A phenylalanine at the end of one target helix is the most distinctive residue of this site on a SoxS family regulatory protein from Yersiniaceae. The starting design, an 87-residue minibinder, surrounds it with side chains from helices 2 and 3. All structures and binding effects described here are computed, and none is measured.

Target: MTNKEEFQLSIVINVLAWLDENITQGLTIHSIAEYSGYSHWHLQRIFKKYTGVTLGSYISKRQLYFAALDLLGQEKDIVLVAMKYGYESQQTFTRAFKSRLRVNPGRVKRFTPTQAEDFTQQTLKKMFALNAPVKRFNNIPDIGLAA

Starting design: SASELLREIRELLREIKELLASREPVSREVFKRAHKKFIRIWLRVLKELEKNGGSESAKELKFMFNILLDAFLKFLRNYKKEEKKKQ

Predicted structure:
Amino acid sequence: MTNKEEFQLSIVINVLAWLDENITQGLTIHSIAEYSGYSHWHLQRIFKKYTGVTLGSYISKRQLYFAALDLLGQEKDIVLVAMKYGYESQQTFTRAFKSRLRVNPGRVKRFTPTQAEDFTQQTLKKMFALNAPVKRFNNIPDIGLAA
Amino acid sequence: SASELLREIRELLREIKELLASREPVSREVFKRAHKKFIRIWLRVLKELEKNGGSESAKELKFMFNILLDAFLKFLRNYKKEEKKKQ
Repeated sequence: MTNKEEFQLSIVINVLAWLDENITQGLTIHSIAEYSGYSHWHLQRIFKKYTGVTLGSYISKRQLYFAALDLLGQEKDIVLVAMKYGYESQQTFTRAFKSRLRVNPGRVKRFTPTQAEDFTQQTLKKMFALNAPVKRFNNIPDIGLAA
Repeated sequence: SASELLREIRELLREIKELLASREPVSREVFKRAHKKFIRIWLRVLKELEKNGGSESAKELKFMFNILLDAFLKFLRNYKKEEKKKQ
């Protein structure tokens, strides 16, 4: 890996770690670019180069995973969780949540302790899933990467 | 290389296990350092699997990464519980 590539990877790592601490409403590409030290356009390019997904798609997916964890924890008001992660309405949030997590937010709130633990573990593992790059290039779209 | 990445996985796994066994709360700086090391390994594993996804070394890499992931997720959950106690 060249010195330039190592520097680019370091920036992307810092952005990914920063996003995990700041993944709520109010994120803008400008604020992320400012943190990274790169222009908006250049950041999106290196982000996709090293992660395989667009910055917007990554943020959207991460917001839903963190919302799922909030619903299992102390914050169970679906409207408040939707607003925390930048959704304009509960309806839009519920649709996106069900599409990504394959369960309604209301159902998640009613999980037994065992169901809650299993869902938590599955959700956390999805945040760091290993994609199958060969399958990605075999014309099978990864819904998370296409967004 | 896959062998170098496997060594890095083993080193971070040992570090995380020691942090989990400690009775002292993990500082924000220690958590951030381990988090970035994990993200770096994660991205490099993704790249290596893209290159050599069907090899025997790729199978070992996936196996070892999943062990590291389980440890890191426990570490992450413990760290977030300690943050909530500071409310």

## Round 1

The W42T/Y79F mutant should bind the target far less avidly than the starting design. Binder W42 rests on that phenylalanine, target F128, and hydrogen-bonds to the backbone of F128 and A129. Threonine touches target L9 instead, in a different pose. Position 79 makes no lasting contact, so the lost tryptophan is the likelier cause.

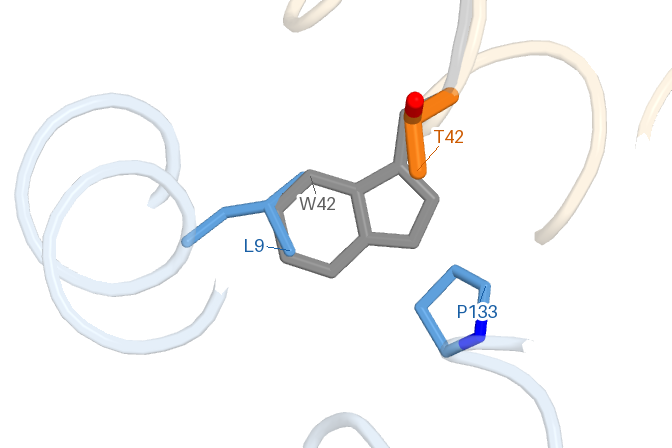
W42T near target L9 and P133, with the old binder laid onto the new pose, the old side chain gray, the new one orange and target residues blue. Here and below, any dashes link polar atoms that lie close in one sampled model; only those that persist from model to model count as bonds in the text.

## Round 2

The binder bearing K32N/W42I is predicted to engage the target much less tightly than the starting design. In helix 2, N32 gives up a salt bridge to target E21, while I42 meets target L9 and I13 in another pose. Isoleucine is hydrophobic but lacks the indole's broad face and hydrogen-bond donor.

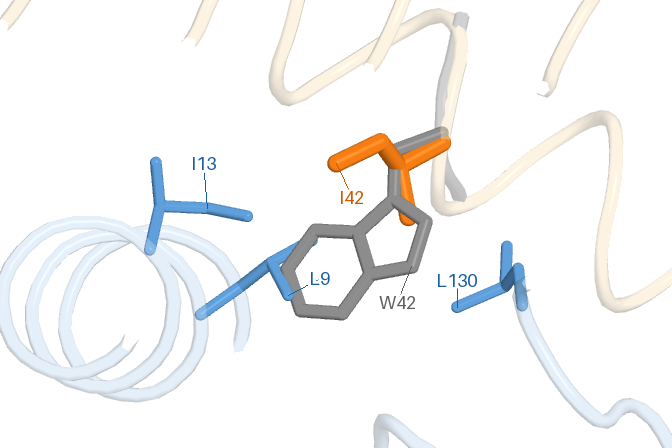
W42I near target L9, I13 and L130, with the old binder laid onto the new pose.

## Round 3

F38W/E50F seems to diminish predicted affinity sharply. Binder W38 still touches target F128, and position 50 moves from target P133 to R136. The pose shifts, costing W42 its hydrogen bond to F128 and separating binder V45 and F65 from target L130. Either larger side chain could be responsible.

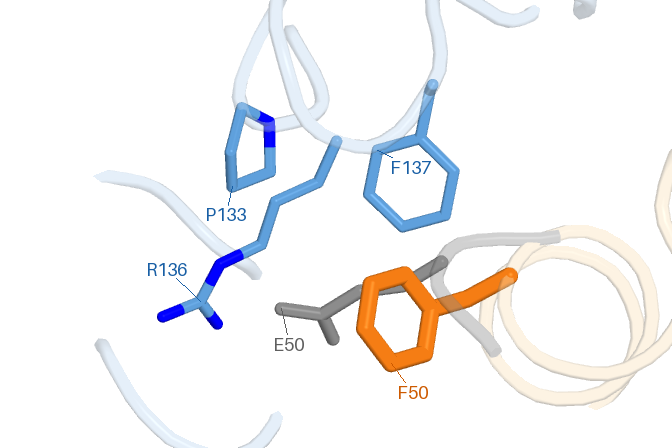
E50F with target P133, R136 and F137.

## Round 4

The R77I/Q87K mutant should bind less avidly than the starting design. R77, in helix 3, pairs with target E117 and lies against L124. Isoleucine cannot form that salt bridge and touches target L69 instead, while the shifted pose breaks both W42 hydrogen bonds. Terminal position 87 has no stable contact, which points to the lost arginine.

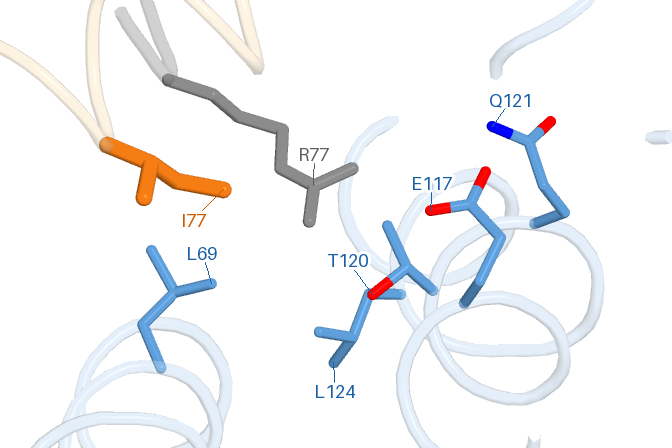
R77I with target L69, E117, T120, Q121 and L124.

## Round 5

The binder bearing F65Y/F72V is expected to engage the target about as tightly as the starting design, which is retained. In a different pose, binder Y65 keeps the contact with target L130, but the smaller V72 no longer reaches F128. The two changes may be neutral or may offset each other.

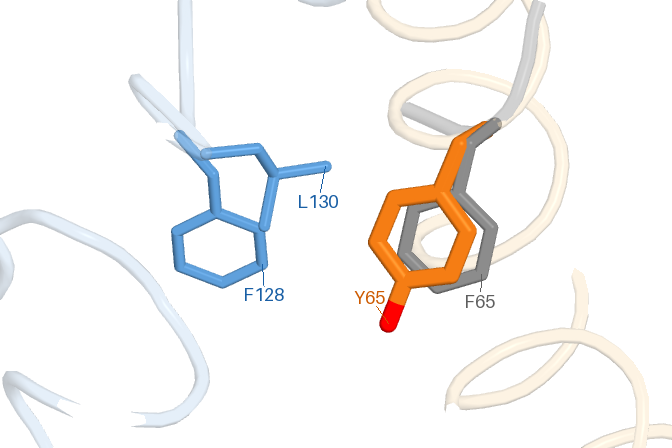
F65Y near target F128 and L130, with the old binder laid onto the new pose.

## Round 6

L69V/K80D seems to diminish modelled affinity greatly. Binder V69 still touches target F128, and position 80 has no persistent contact before or after. However, the pose shifts, and the K32 and R77 salt bridges to target E21 and E117 break. The contacts do not reveal whether the shorter side chain or the charge reversal is responsible.

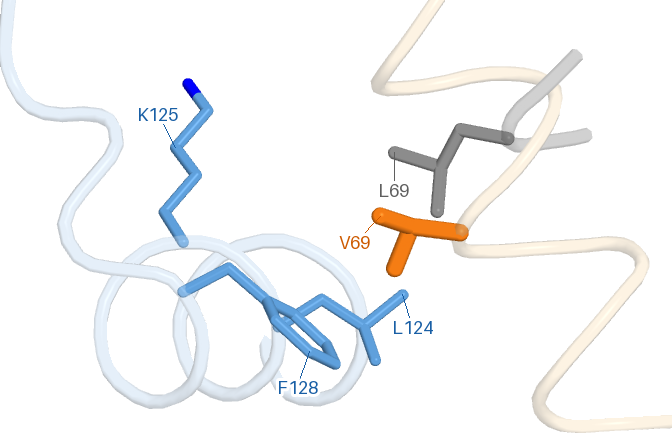
L69V with target L124, K125 and F128.

## Round 7

The R40E/L73Y mutant should bind less avidly than the starting design. Binder E40 stays on target I13 but cannot pair with the likewise acidic E6. Position 73 trades target K125 and F128 for L69 and T120, keeping L124, and binder D70 loses its salt bridge to K125. Both the charge reversal and the bulky ring may contribute.

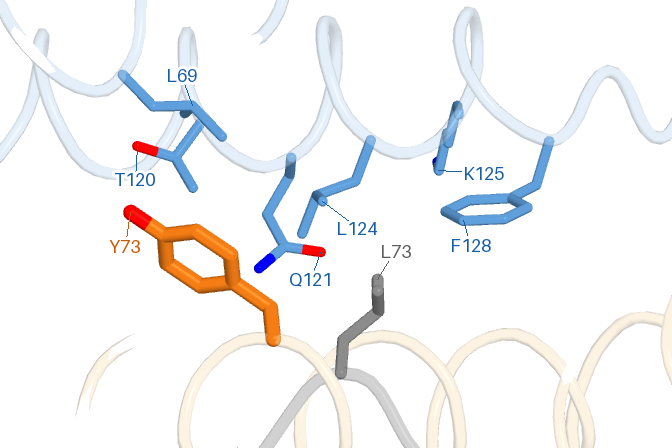
L73Y with target L69, T120, Q121, L124, K125 and F128.

## Round 8

The binder bearing F65Y/L73I is predicted to engage the target more tightly than the starting design and becomes the best design so far. Binder Y65 stays on target L130 and now hydrogen-bonds to the F128 backbone. I73 keeps target L124 and K125 but releases F128, and W42 gains M127. The tyrosine hydroxyl plausibly helps, although F65Y brought no net gain alongside F72V.

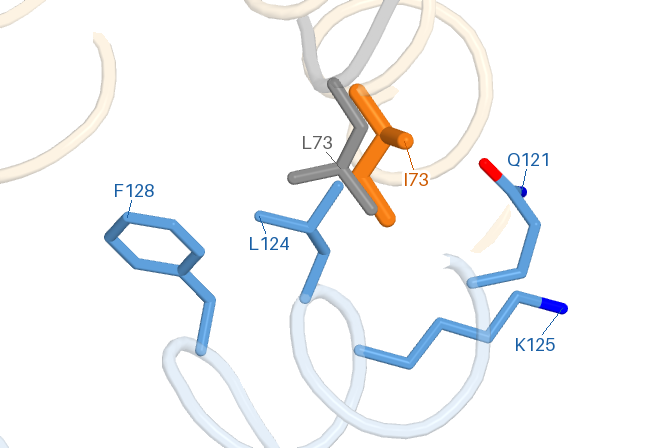
L73I with target Q121, L124, K125 and F128.

## Round 9

L69F/F72L seems to diminish predicted affinity severely relative to the round 8 design. Both helix 3 positions still touch target F128, and F69 adds K125. Yet the pose shifts, and W42 loses target M127 and its hydrogen bond to F128. The arrangement of these side chains apparently matters beyond their combined bulk.

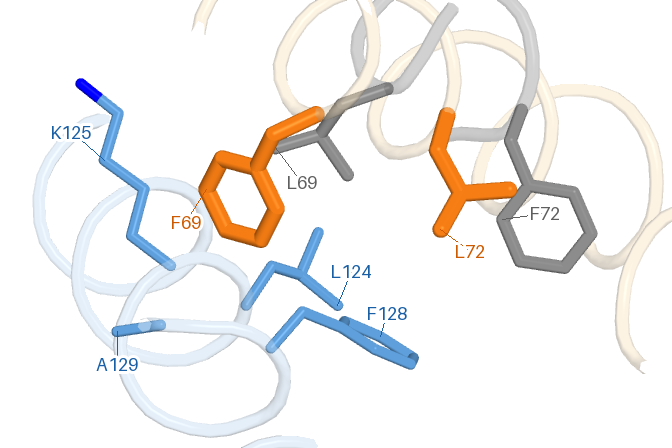
L69F/F72L with target L124, K125, F128 and A129.

## Round 10

The R28A/I73M mutant should bind less avidly than the best design so far. Alanine removes one of helix 2's two salt bridges to target E21. M73 touches target L124 and K125 as isoleucine does, but binder D70 parts from K125. The two lost charge pairs may explain the decline.

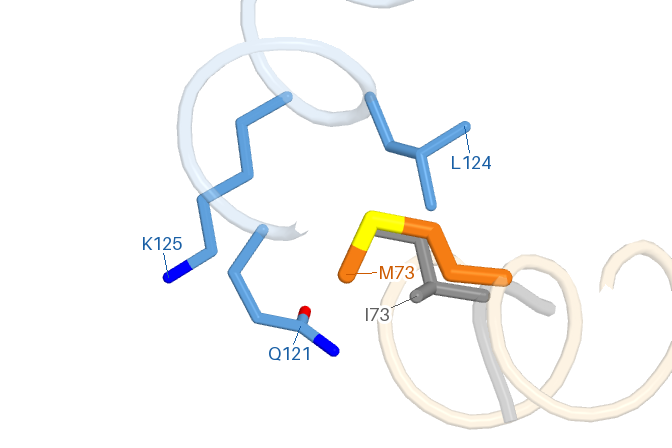
I73M with target Q121, L124 and K125.

## Round 11

The binder bearing F38A/R40Y is expected to engage the target far less tightly than the best design so far. Binder A38 is too short to reach target F128. Y40 lies against target L9 and I13 but forfeits the E6 salt bridge, and W42 leaves M127. The added contact with L9 evidently does not compensate.

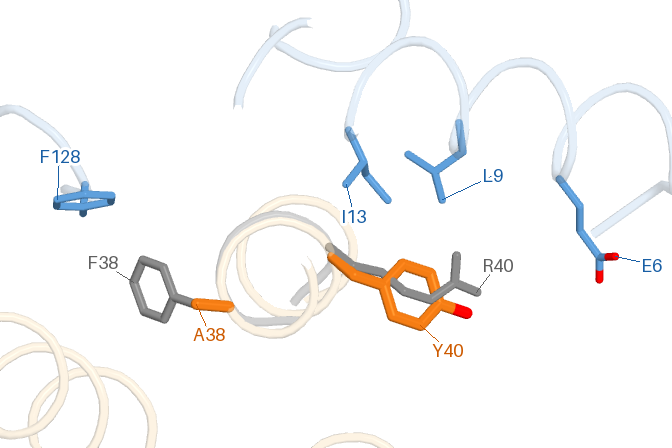
F38A/R40Y with target E6, L9, I13 and F128.

## Round 12

R28A/R77A seems to diminish computed affinity sharply against the round 8 design. The salt bridges to target E21 and E117, at opposite sides of the interface, disappear, and binder A77 only grazes L124. Since R28A also appears in the milder decline of round 10, R77A is probably costlier than I73M.

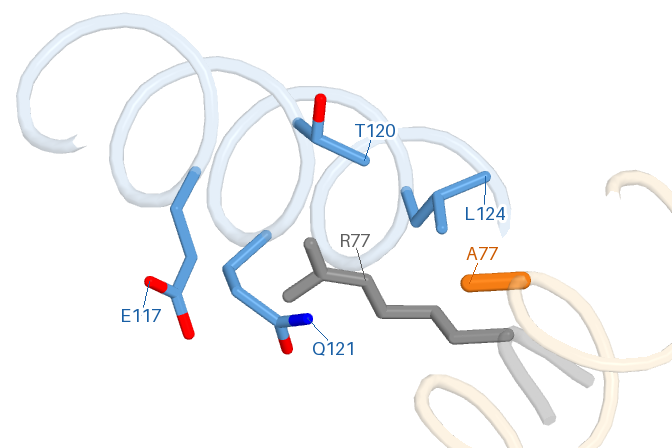
R77A with target E117, T120, Q121 and L124.

## Round 13

The H35N/W42T mutant should bind much less avidly than the best design so far. Binder H35 rests on target A17 and hydrogen-bonds to D20, whereas asparagine scarcely reaches either. T42 only brushes target F128 and makes neither backbone hydrogen bond. Binder V45, L49 and Y65 all leave target L130, suggesting that tryptophan helps hold this loop in place.

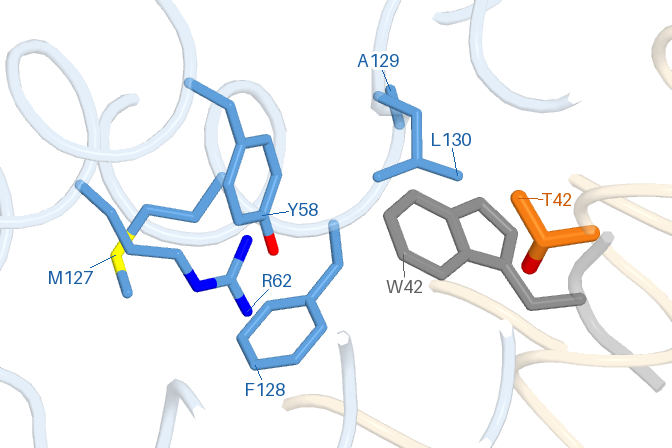
W42T with target Y58, R62, M127, F128, A129 and L130.

## Round 14

The binder bearing R40H/I73Q is predicted to engage the target far less tightly than the best design so far. Binder H40 keeps target I13 but loses the E6 salt bridge. Q73 hydrogen-bonds to target T120 and touches Q121 and L124, but both it and binder D70 lose K125. The new polar contact appears a poor exchange for two salt bridges.

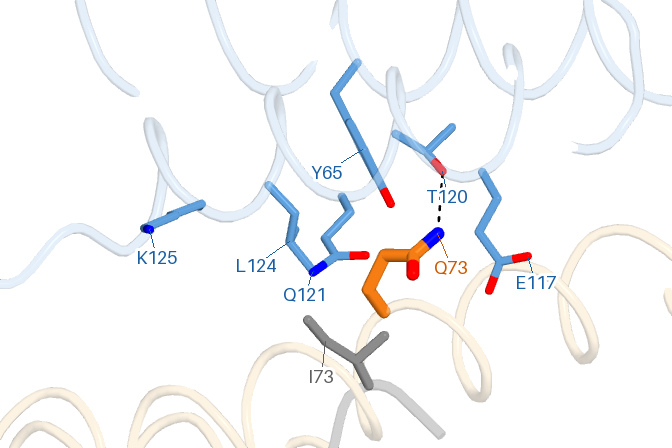
I73Q with target Y65, E117, T120, Q121, L124 and K125.

## Round 15

F38L/L46Q seems to enhance predicted affinity over the round 8 design, and both changes are carried forward. Binder L38 stays on target F128, which H35 now also reaches, perhaps because leucine leaves more room. Q46 keeps target L130 and adds a hydrogen bond to the N131 backbone, a natural partner for an amide. Neither change is tested alone.

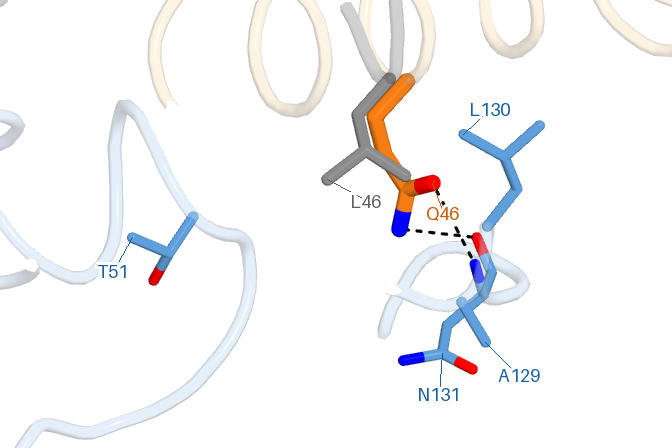
L46Q with target T51, A129, L130 and N131.

## Round 16

The H35D/I39A mutant should bind far less avidly than the round 15 design. Binder D35 pairs with target R62 and hydrogen-bonds to target Y65, but sits near the like-charged D20. A39 touches target F128 but abandons the hydrophobic patch of I13, L16 and A17. Repulsion and lost packing probably both drive the accompanying pose shift.

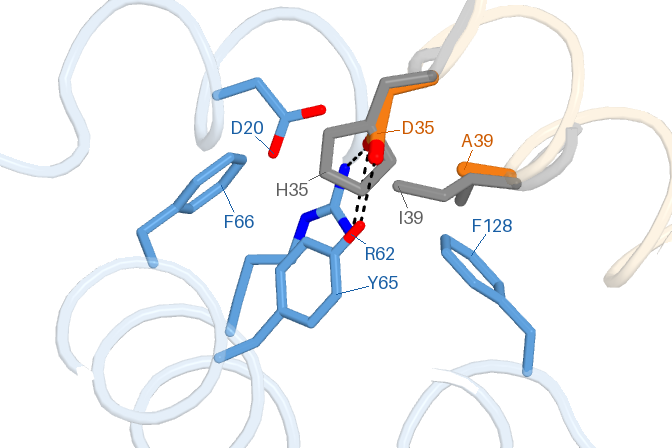
H35D/I39A near target D20, R62, Y65, F66 and F128, with the old binder laid onto the new pose.

## What the predictions favor

The best design overall comes from round 15 and carries F38L/L46Q/F65Y/L73I. It is predicted to bind far more strongly than the starting design, with a confidently modelled interface.

Final design: SASELLREIRELLREIKELLASREPVSREVFKRAHKKLIRIWLRVQKELEKNGGSESAKELKFMYNILLDAFIKFLRNYKKEEKKKQ

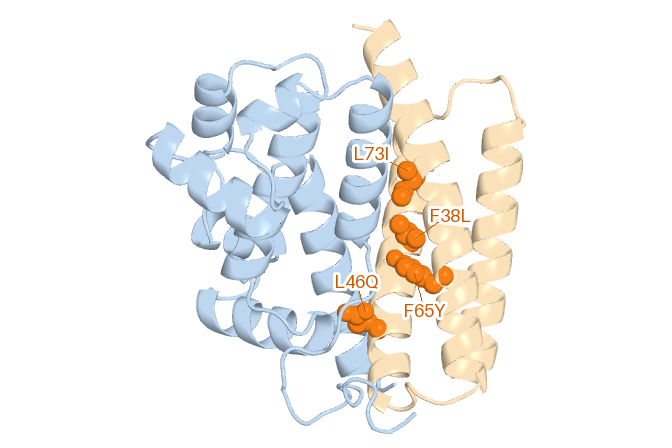
The final complex, with the target pale blue, the binder pale orange and side chains that differ from the start as orange spheres.

Because changes come in pairs, preferences at single positions are inferences. The predictions favor enclosing target F128 with binder H35, L38, W42, L69 and F72, with H35 also hydrogen-bonding to target D20. Aliphatic I39 and L43 cover the patch around target L16, and I73 suits L124 and K125. Binder W42, Q46 and Y65 combine packing with hydrogen bonds to the backbone of target F128, A129 and N131.

Around this core, the predictions favor complementary charges: binder R28 and K32 for target E21, R40 for E6, R77 for E117 and D70 for K125. They disfavor replacing W42 with a smaller residue, trimming position 38 or 39 to alanine, placing an acid beside target D20, and removing the arginines at 28, 40 or 77.